A nanobody against a polyketide cyclase family protein

The surface our nanobody covers is a stretch of beta strands and adjoining loops, with hydrophobic side chains lying among charged ones. It belongs to a polyketide cyclase/dehydrase/lipid transport protein from Intrasporangiaceae.

The target: MVTVMRRFAFVDRWLLPARPGEVFEVLADVDGYPRWWPEVRSMRRIDDCRGTAVVRSRLPMNLHLQMTRETVDPDEGVLRVGIRGDLLGWAQWIVIDEGEGTAAVFTQEVEPAKRAWRAAASAAPVLGRHLLVRNHEAMMHSGRASLARYLRTGPAGPAGAG

The starting nanobody: QVQLVESGGGLVQAGDSLTLSCAASGRTKLVQAMGWFRQHPGKEREFVASIRLDDGITYYADSVKGRFTISRDDVKNMVYLQMNSLKPEDTAVYYCAASYVRWGLGSPDLYVYWGQGTQVTVSS

Here is the predicted structure of the unmutated complex.
């Protein structure tokens, strides 16, 4: 019996050396994620509202995700997608002007969708949860550093790279 | 983008009751949960109670179960903490907090906005 589906909630705050509008534009460019975020291995647009992604962090597994746009609100700095596939739930960016820089607040609520994964997490819940949390932390640490670098050099690439 | 203001703290005797209020303003539409935390002198903040705003489901720390009740008024954008049978151990600064997520609400790391806090002192 699978007794409990494991749910994960994340909040990560990235302090970034760019203006809120610049940060919002990069985060809203869903096709652009693989250019700066190594763990986003691929991204393919299906239509204006839907896309697919493959993500992989430190764990030796690819997550195949289907995403649906739910909110794009530049005035409030909100970007939100629904997530299906190997994860079920949603992810959201909130871009906040902090005067000296910008906070990009990532919020996410997801469940693993594969039966074998749910069964493994239920059988070894402390270890399985810890590994997934560490996997998320590694991806977010990498993304923060990479986005900060990408913003310093511009979305088209490094200055003078051409 | 969300501002939280606590009120209702004060000095009371052991066994007394007290109600804390938290007024939320700003962009509250996306907030999914509200919670109360407290900080004892010299300690880190600890979870007290939370409420999910879509379905009203509540969670409590073991130390307050049966004595404290969290509730909300959606029309006024208010969240309350009714504290009954207060003990000297309940003495702390109480903080209201808001979250965009609905799960894991015992962790202060999942709350994005925080109030300034209100002092509750329970004398023996």
């Amino acid at each position: 019996m699978v007794t409990v589906m494991r749910r994960f909630a994340f909040v990560d705050r990235w302090l970034l050396p760019a203006r809120p509008g610049e940060v919002f534009e990069v985060l809203a460019d869903v096709d652009g994620y693989p250019r700066w975020w190594p763990e986003v291995r691929s991204m393919r647009r299906i239509d204006d509202c839907r896309g697919t992604a493959v993500v992989r962090s430190r764990l030796p597994m690819n997550l195949h995700l289907q995403m649906t746009r739910e909110t794009v609100d530049p005035d409030e700095g909100v970007l939100r997608v629904g997530i299906r596939g190997d994860l079920l739930g949603w992810a959201q960016w909130i871009v906040i002007d902090e005067g000296e820089g910008t906070a990009a607040v990532f919020t996410q609520e997801v469940e693993p969708a594969k039966r074998a994964w749910r069964a493994a997490a239920s059988a070894a819940p402390v270890l399985g949860r810890h590994l997934l949390v560490r996997n998320h932390e590694a991806m977010m640490h990498s993304g923060r550093a990479s986005l900060a670098r990408y913003l310093r050099t511009g979305p088209a690439g490094p200055a003078g790279a051409g | 983008q969300v501002q939280l203001v606590e009120s209702g703290g004060g000095l009371v005797q052991a066994g007394d009751s007290l109600t804390l209020s938290c007024a939320a303003s700003g962009r509250t539409k996306l907030v999914q949960a509200m919670g109360w935390f407290r900080q004892h002198p010299g300690k880190e903040r600890e979870f007290v109670a939370s409420i999910r705003l879509d379905d009203g489901i509540t969670y409590y720390a073991d130390s307050v179960k049966g004595r404290f009740t969290i509730s909300r008024d959606d029309v006024k954008n208010m969240v309350y903490l009714q504290m009954n049978s207060l003990k000297p151990e309940d003495t702390a600064v109480y903080y209201c907090a808001a979250s965009y997520v609905r799960w894991g609400l015992g962790s202060p790391d999942l709350y994005v906005y925080w109030g300034q806090g209100t002092q509750v002192t329970v004398s023996s």

Every structure and outcome here is computed, and none has been confirmed by experiment. Numbering runs sequentially along each chain and follows no antibody scheme. Changes are always to the binder, whose CDR1 and CDR3 loops face the target, and each mutant is built on and compared with the best design so far.

How would you categorise V101W with L110F and Y113H: affinity-enhancing, affinity-reducing or affinity-neutral?

Prediction: Affinity-reducing. In CDR3, Val101 normally rests against the target's Ala9, Trp90 and Glu109, and Leu110 against its Ala9, Phe10 and Val11, while Tyr113 grazes its Ile96. Larger rings may crowd the strands, but the mutant has no reliable pose to check.

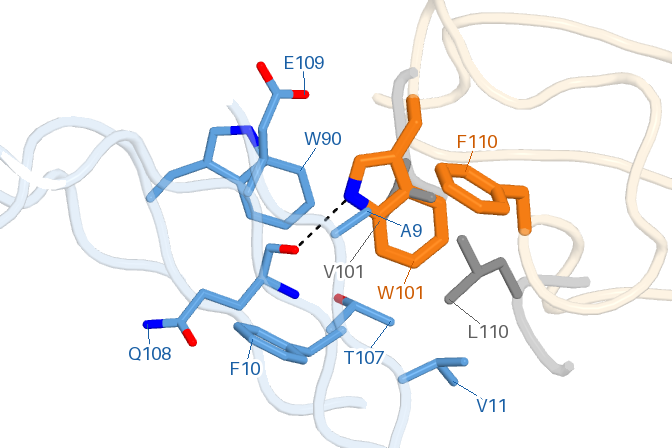
V101W and L110F near target Ala9, Val11 and Trp90, with old side chains gray, new ones orange and target residues blue. In every panel, a dashed line is a polar contact in that particular model; the description keeps to bonds found in a majority of the models.

Is binding lost with K29R?

Prediction: No, it is preserved. Neither lysine nor arginine makes lasting contact from this CDR1 position, and the charge stays the same. We keep the starting design.

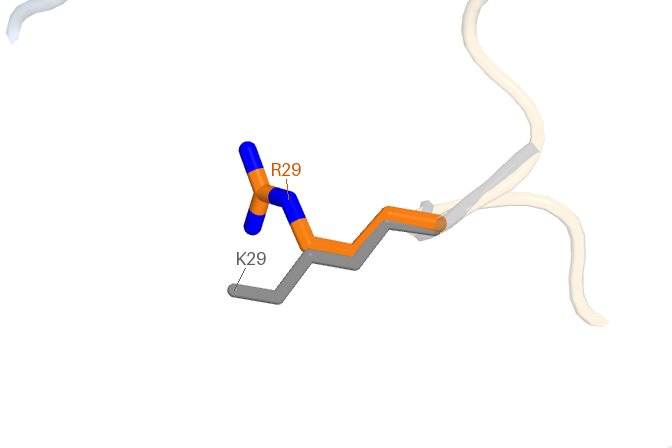
K29R, with no target residue close enough to draw.

What do R27D and Y113D do to the binder's affinity?

Prediction: They lower it sharply, leaving no trustworthy pose. Arg27 in CDR1 forms a salt bridge with target Glu76, which aspartate would probably repel. Placing another acid near the target's hydrophobic Ile96 may also cost something.

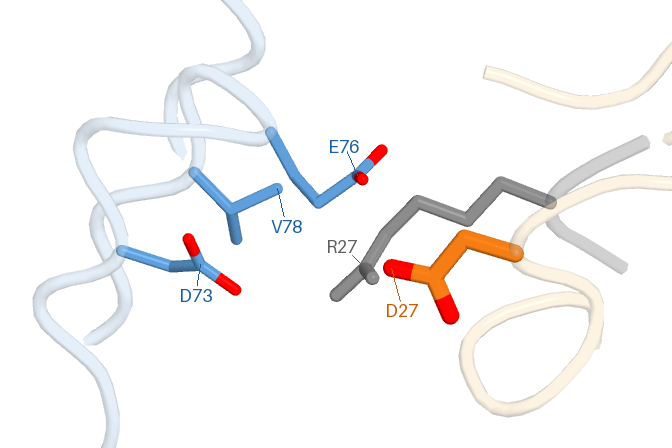
R27D beside target Asp73, Glu76 and Val78.

Should we consider K29R with L110Q a downgrade?

Prediction: No, essentially a lateral move, and we leave it behind. Arg29 again makes no steady contact. Gln110 trades leucine's packing for a hydrogen bond to the backbone of target Ala9, and the binder's Trp103 picks up target Val4 and Ala9. Gains and losses may simply cancel.

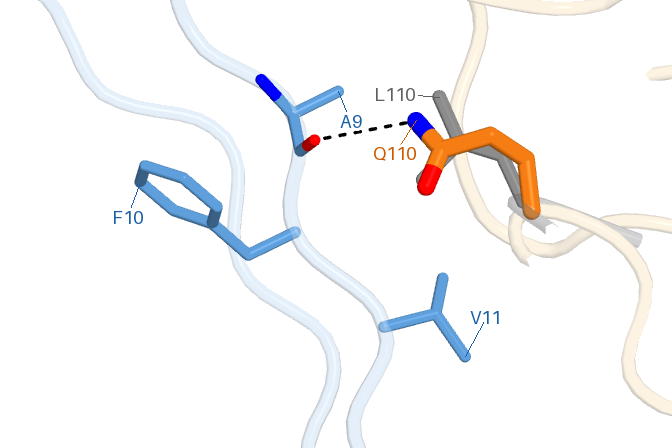
L110Q beside target Ala9, Phe10 and Val11.

Do Y100F, V101A and Y113K together enhance affinity, reduce it or leave it alone?

Prediction: They greatly reduce it. Tyr100 in CDR3, which lies on target Ile94 and Thr107, loses its hydroxyl. Alanine offers less surface to target Trp90, and lysine brings charge near target Ile96. With no dependable pose, we cannot apportion blame.

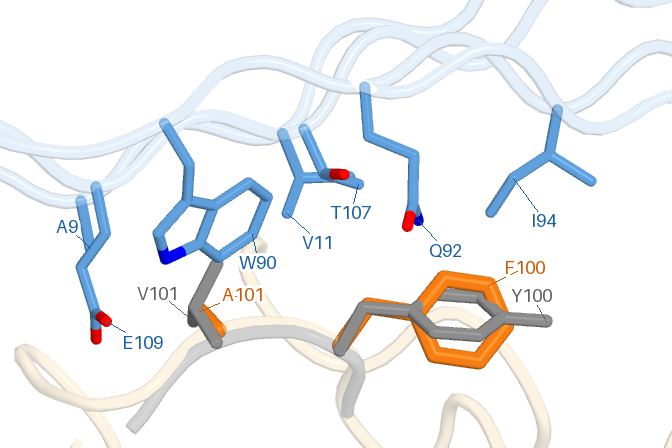
Y100F and V101A, laid onto the earlier design's pose, near target Trp90, Ile94 and Thr107.

Is binding lost with D109G and L110M?

Prediction: No, much is gained, and this becomes the best design so far. Asp109 only brushes target Val11, whereas Gly109 makes a backbone hydrogen bond to target Arg13. Met110 keeps leucine's contacts with target Ala9 and Val11. Perhaps the flexible pair lets CDR3 settle against the strand, though we cannot separate their effects.

Elsewhere, the binder's Gln1 gains a backbone hydrogen bond to target Glu76, and Trp103 reaches target Ala9. Arg27 gives up its salt bridge to target Glu76, pairing with Asp73 instead, and Leu30 leaves target Val78.

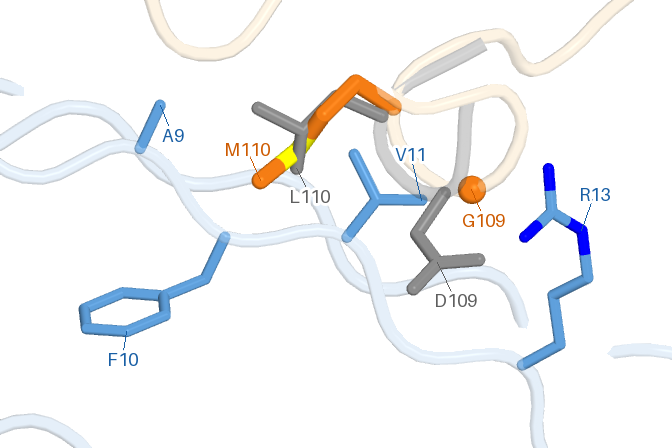
D109G and L110M beside target Ala9, Val11 and Arg13.

What does R27K do to affinity?

Prediction: Nothing meaningful, so arginine stays. Lysine still leans on target Glu76 but misses the salt bridge to Asp73, suggesting that this bridge contributes little.

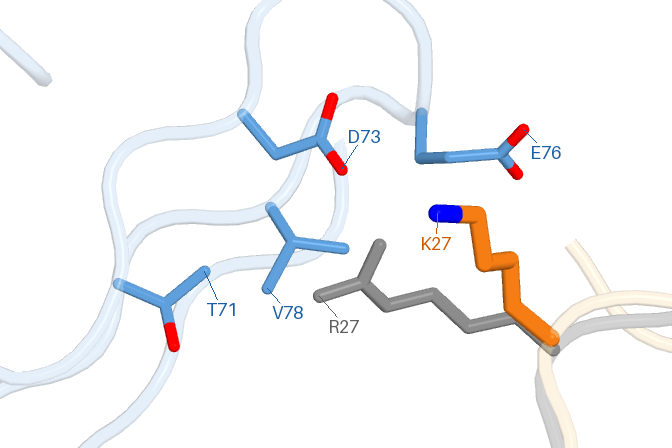
R27K near target Asp73 and Glu76.

Would L30F with Y100F and Y111S count as a downgrade?

Prediction: Yes, a large one, with no credible pose. Phenylalanine adds bulk where Leu30 skims target Arg80 and Gln92, and Tyr100 again loses its hydroxyl. Tyr111 bonds to target Arg13 through its backbone, which serine could also do, so that contact offers no ready explanation.

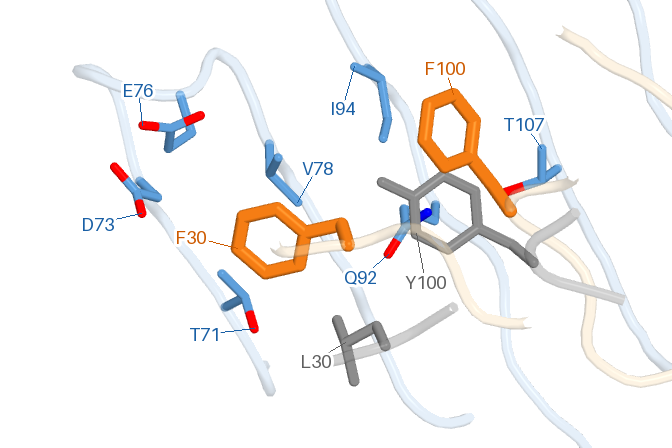
L30F and Y100F near target Val78, Gln92 and Ile94.

Where do W103R and M110Q belong: enhancing, reducing or neutral?

Prediction: Affinity-reducing. Trp103 in CDR3 lies against target Arg7, Ala9 and Glu109, hydrogen bonding to the last. Arginine keeps only the Arg7 contact, setting positive charge beside positive charge. Gln110 again exchanges packing for a bond to the backbone of target Ala9. Since glutamine was tolerated earlier, repulsion is the likelier cause.

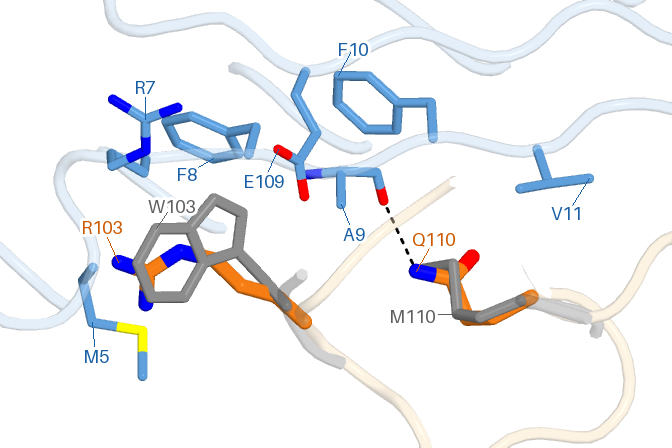
W103R and M110Q near target Arg7, Ala9 and Glu109.

Do we lose binding with Y100R and Y111R?

Prediction: Yes, it declines steeply, and the pose becomes uncertain. Arg100 would replace an aromatic ring with a charge over target Ile94, and Arg111 would sit near target Arg13. Either could be unfavorable.

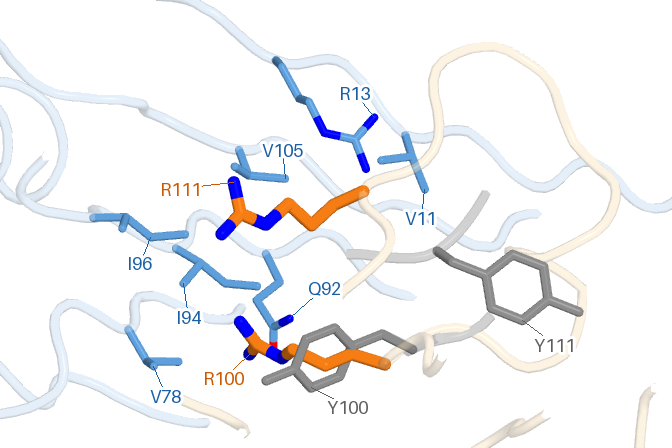
Y100R and Y111R, laid onto the earlier design's pose, near target Arg13 and Ile94.

What does W103L do to the binder's affinity?

Prediction: It raises it, and we carry the change forward. Leucine gives up tryptophan's packing and hydrogen bond with target Glu109, keeps Arg7 and Ala9, and adds Phe8. A compact hydrophobic side chain seems to fit this strand well enough to outweigh the lost bond.

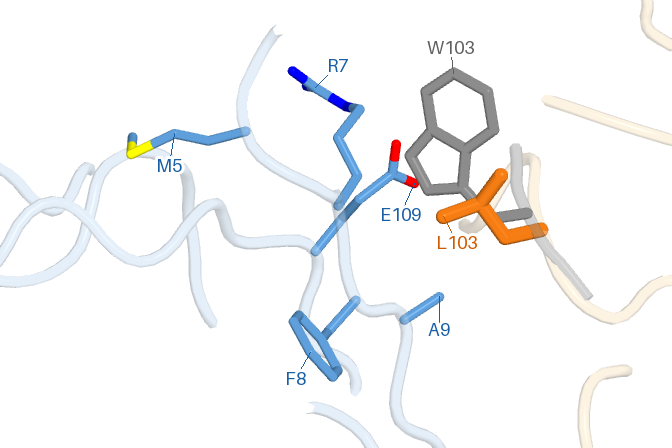
W103L beside target Arg7, Phe8, Ala9 and Glu109.

Is Y100W with Y113F a step down from the best design so far?

Prediction: Yes, a long way down. Trp100 still covers target Ile94 and Thr107, Phe113 settles on target Ile96, and Val101 gains target Glu109. However, Leu30 loses target Arg80 and Leu103 loses target Phe8. The new rings may shift both loops out of place.

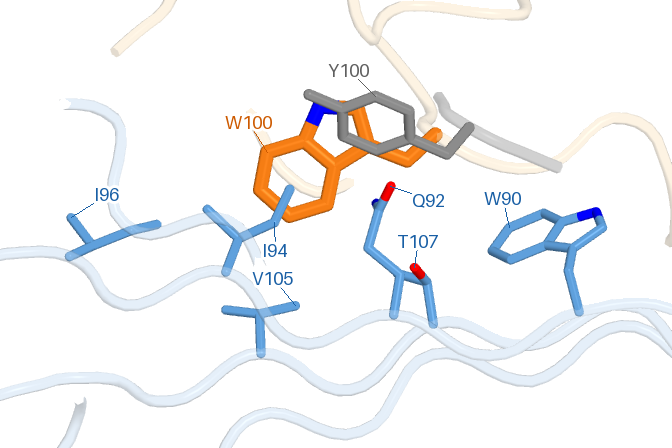
Y100W near target Gln92, Ile94 and Thr107.

How would you categorise L103S with G109D and Y113M?

Prediction: Strongly affinity-reducing. Serine loses leucine's packing on target Arg7, Phe8 and Ala9, while Asp109 and Met113 hardly reach the target. Val101 gains target Glu109, but Met110 slips off target Val11. Lost hydrophobic contact is a plausible cause.

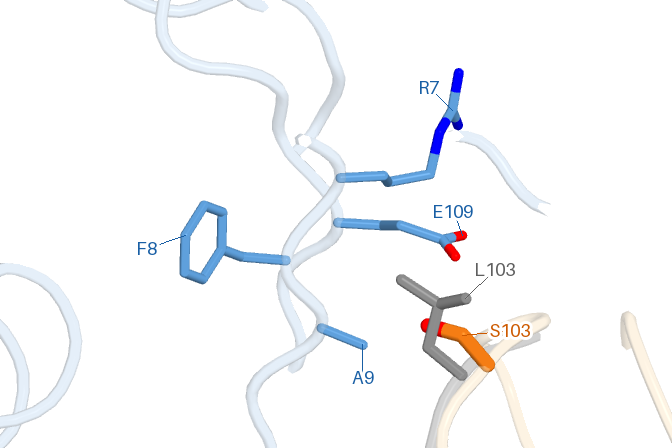
L103S beside target Arg7, Phe8 and Ala9.

Is binding lost with R102G and M110Q?

Prediction: Yes, it falls heavily. Gly102 retains the CDR3 backbone hydrogen bond to target Glu109, and Gln110 makes its familiar trade of packing for a bond to target Ala9. These contacts hardly explain so large a drop, though glycine might loosen the loop and removes a positive charge near the target's glutamate.

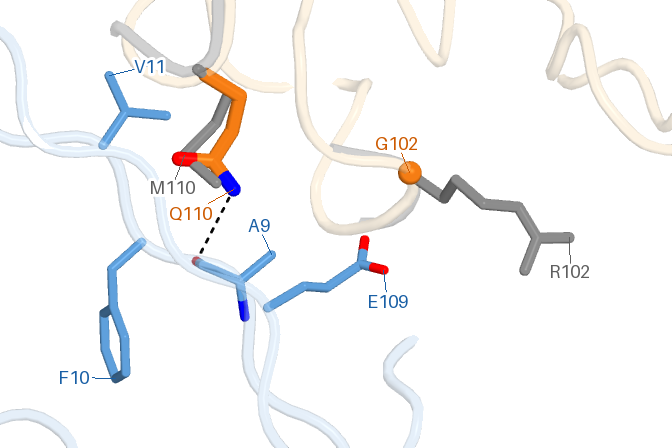
R102G and M110Q near target Ala9, Val11 and Glu109.

What happens to affinity with Y100Q and Y111F?

Prediction: It drops sharply. Gln100 hydrogen bonds to target Gln92 but abandons Ile94 and Thr107. Neither ring at binder position 111 holds a steady contact here. Leu30 loses target Arg80, while Val101 gains target Glu109. A polar bond seems a poor substitute for tyrosine's broad face.

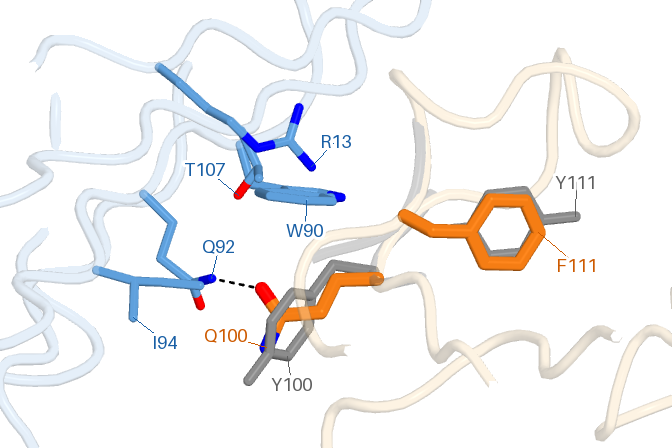
Y100Q and Y111F near target Arg13, Gln92 and Ile94.

Should we call R27K with L30M and Y100W a downgrade?

Prediction: Yes, a severe one. Lys27 lacks the bridge to target Asp73, Met30 moves from target Arg80 to Val78, and Trp100 keeps target Ile94 but swaps Thr107 for Gln92. R27K alone was harmless earlier, so suspicion falls on the other changes.

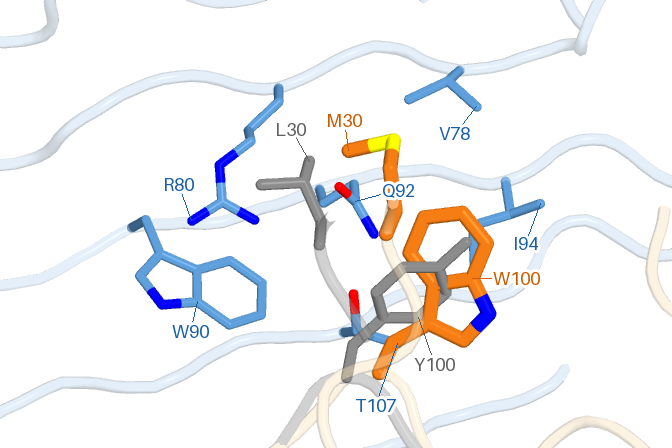
L30M and Y100W near target Val78, Arg80, Gln92 and Ile94.

Are R27K, V31I and G106D together enhancing, reducing or neutral?

Prediction: Affinity-enhancing, and we keep all three. This time Lys27 preserves both the bridge to target Asp73 and the contact with Glu76. Positions 31 in CDR1 and 106 in CDR3 have no stable target contact before or after. The contacts leave the gain unexplained; loop shape is one possibility.

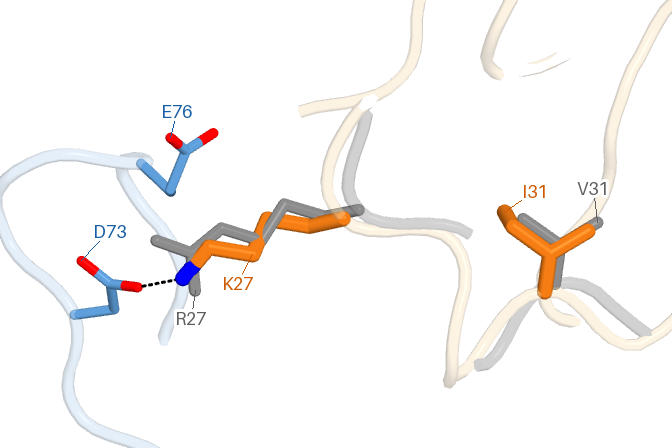
R27K and V31I, with target Asp73 and Glu76.

Is binding lost with G109N?

Prediction: No, it holds, and glycine stays. Asparagine loses the backbone hydrogen bond to target Arg13 and merely grazes Val11. That bond therefore seems dispensable, and may not explain the earlier gain from D109G with L110M.

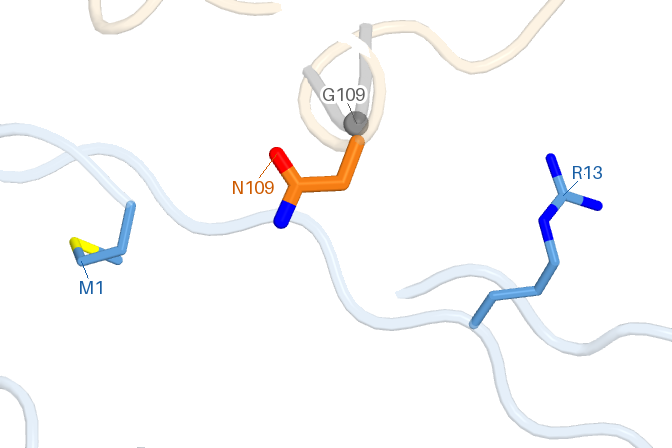
G109N near target Met1 and Arg13.

The best design overall carries R27K, V31I, W103L, G106D, D109G and L110M. Its interface is modelled with confidence, and it is predicted to bind far better than the start.

Its sequence: QVQLVESGGGLVQAGDSLTLSCAASGKTKLIQAMGWFRQHPGKEREFVASIRLDDGITYYADSVKGRFTISRDDVKNMVYLQMNSLKPEDTAVYYCAASYVRLGLDSPGMYVYWGQGTQVTVSS

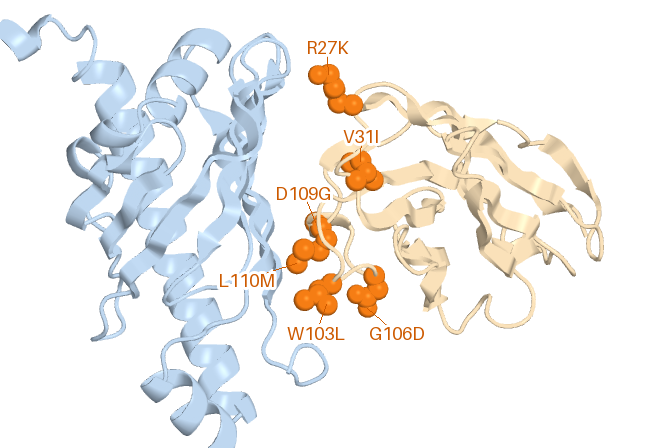
The final complex, with the target pale blue, the binder pale orange and side chains that differ from the start as orange spheres.

So what does this target want? The predictions favor a CDR3 that lays hydrophobic side chains across the strands: Tyr100 on target Gln92, Ile94 and Thr107, Val101 on Ala9 and Trp90, Met110 on Val11, and Val112 on Val105. Leu103 on target Arg7, Phe8 and Ala9 is the one improvement isolated to a single change.

Backbone hydrogen bonds join the binder's Arg102 to target Glu109, and its Gly109 and Tyr111 to target Arg13, although asparagine serves as well as glycine. In CDR1, the predictions favor lysine or arginine at 27, facing target Asp73 and Glu76, and keeping Leu30 against target Arg80.

They argue against an acid at binder position 27, aspartate at 109, glycine at 102, arginine or serine at 103, and any replacement of Tyr100, Val101, Tyr111 or Tyr113. Each of those warnings comes from mutants carrying several changes, so none is pinned to one residue.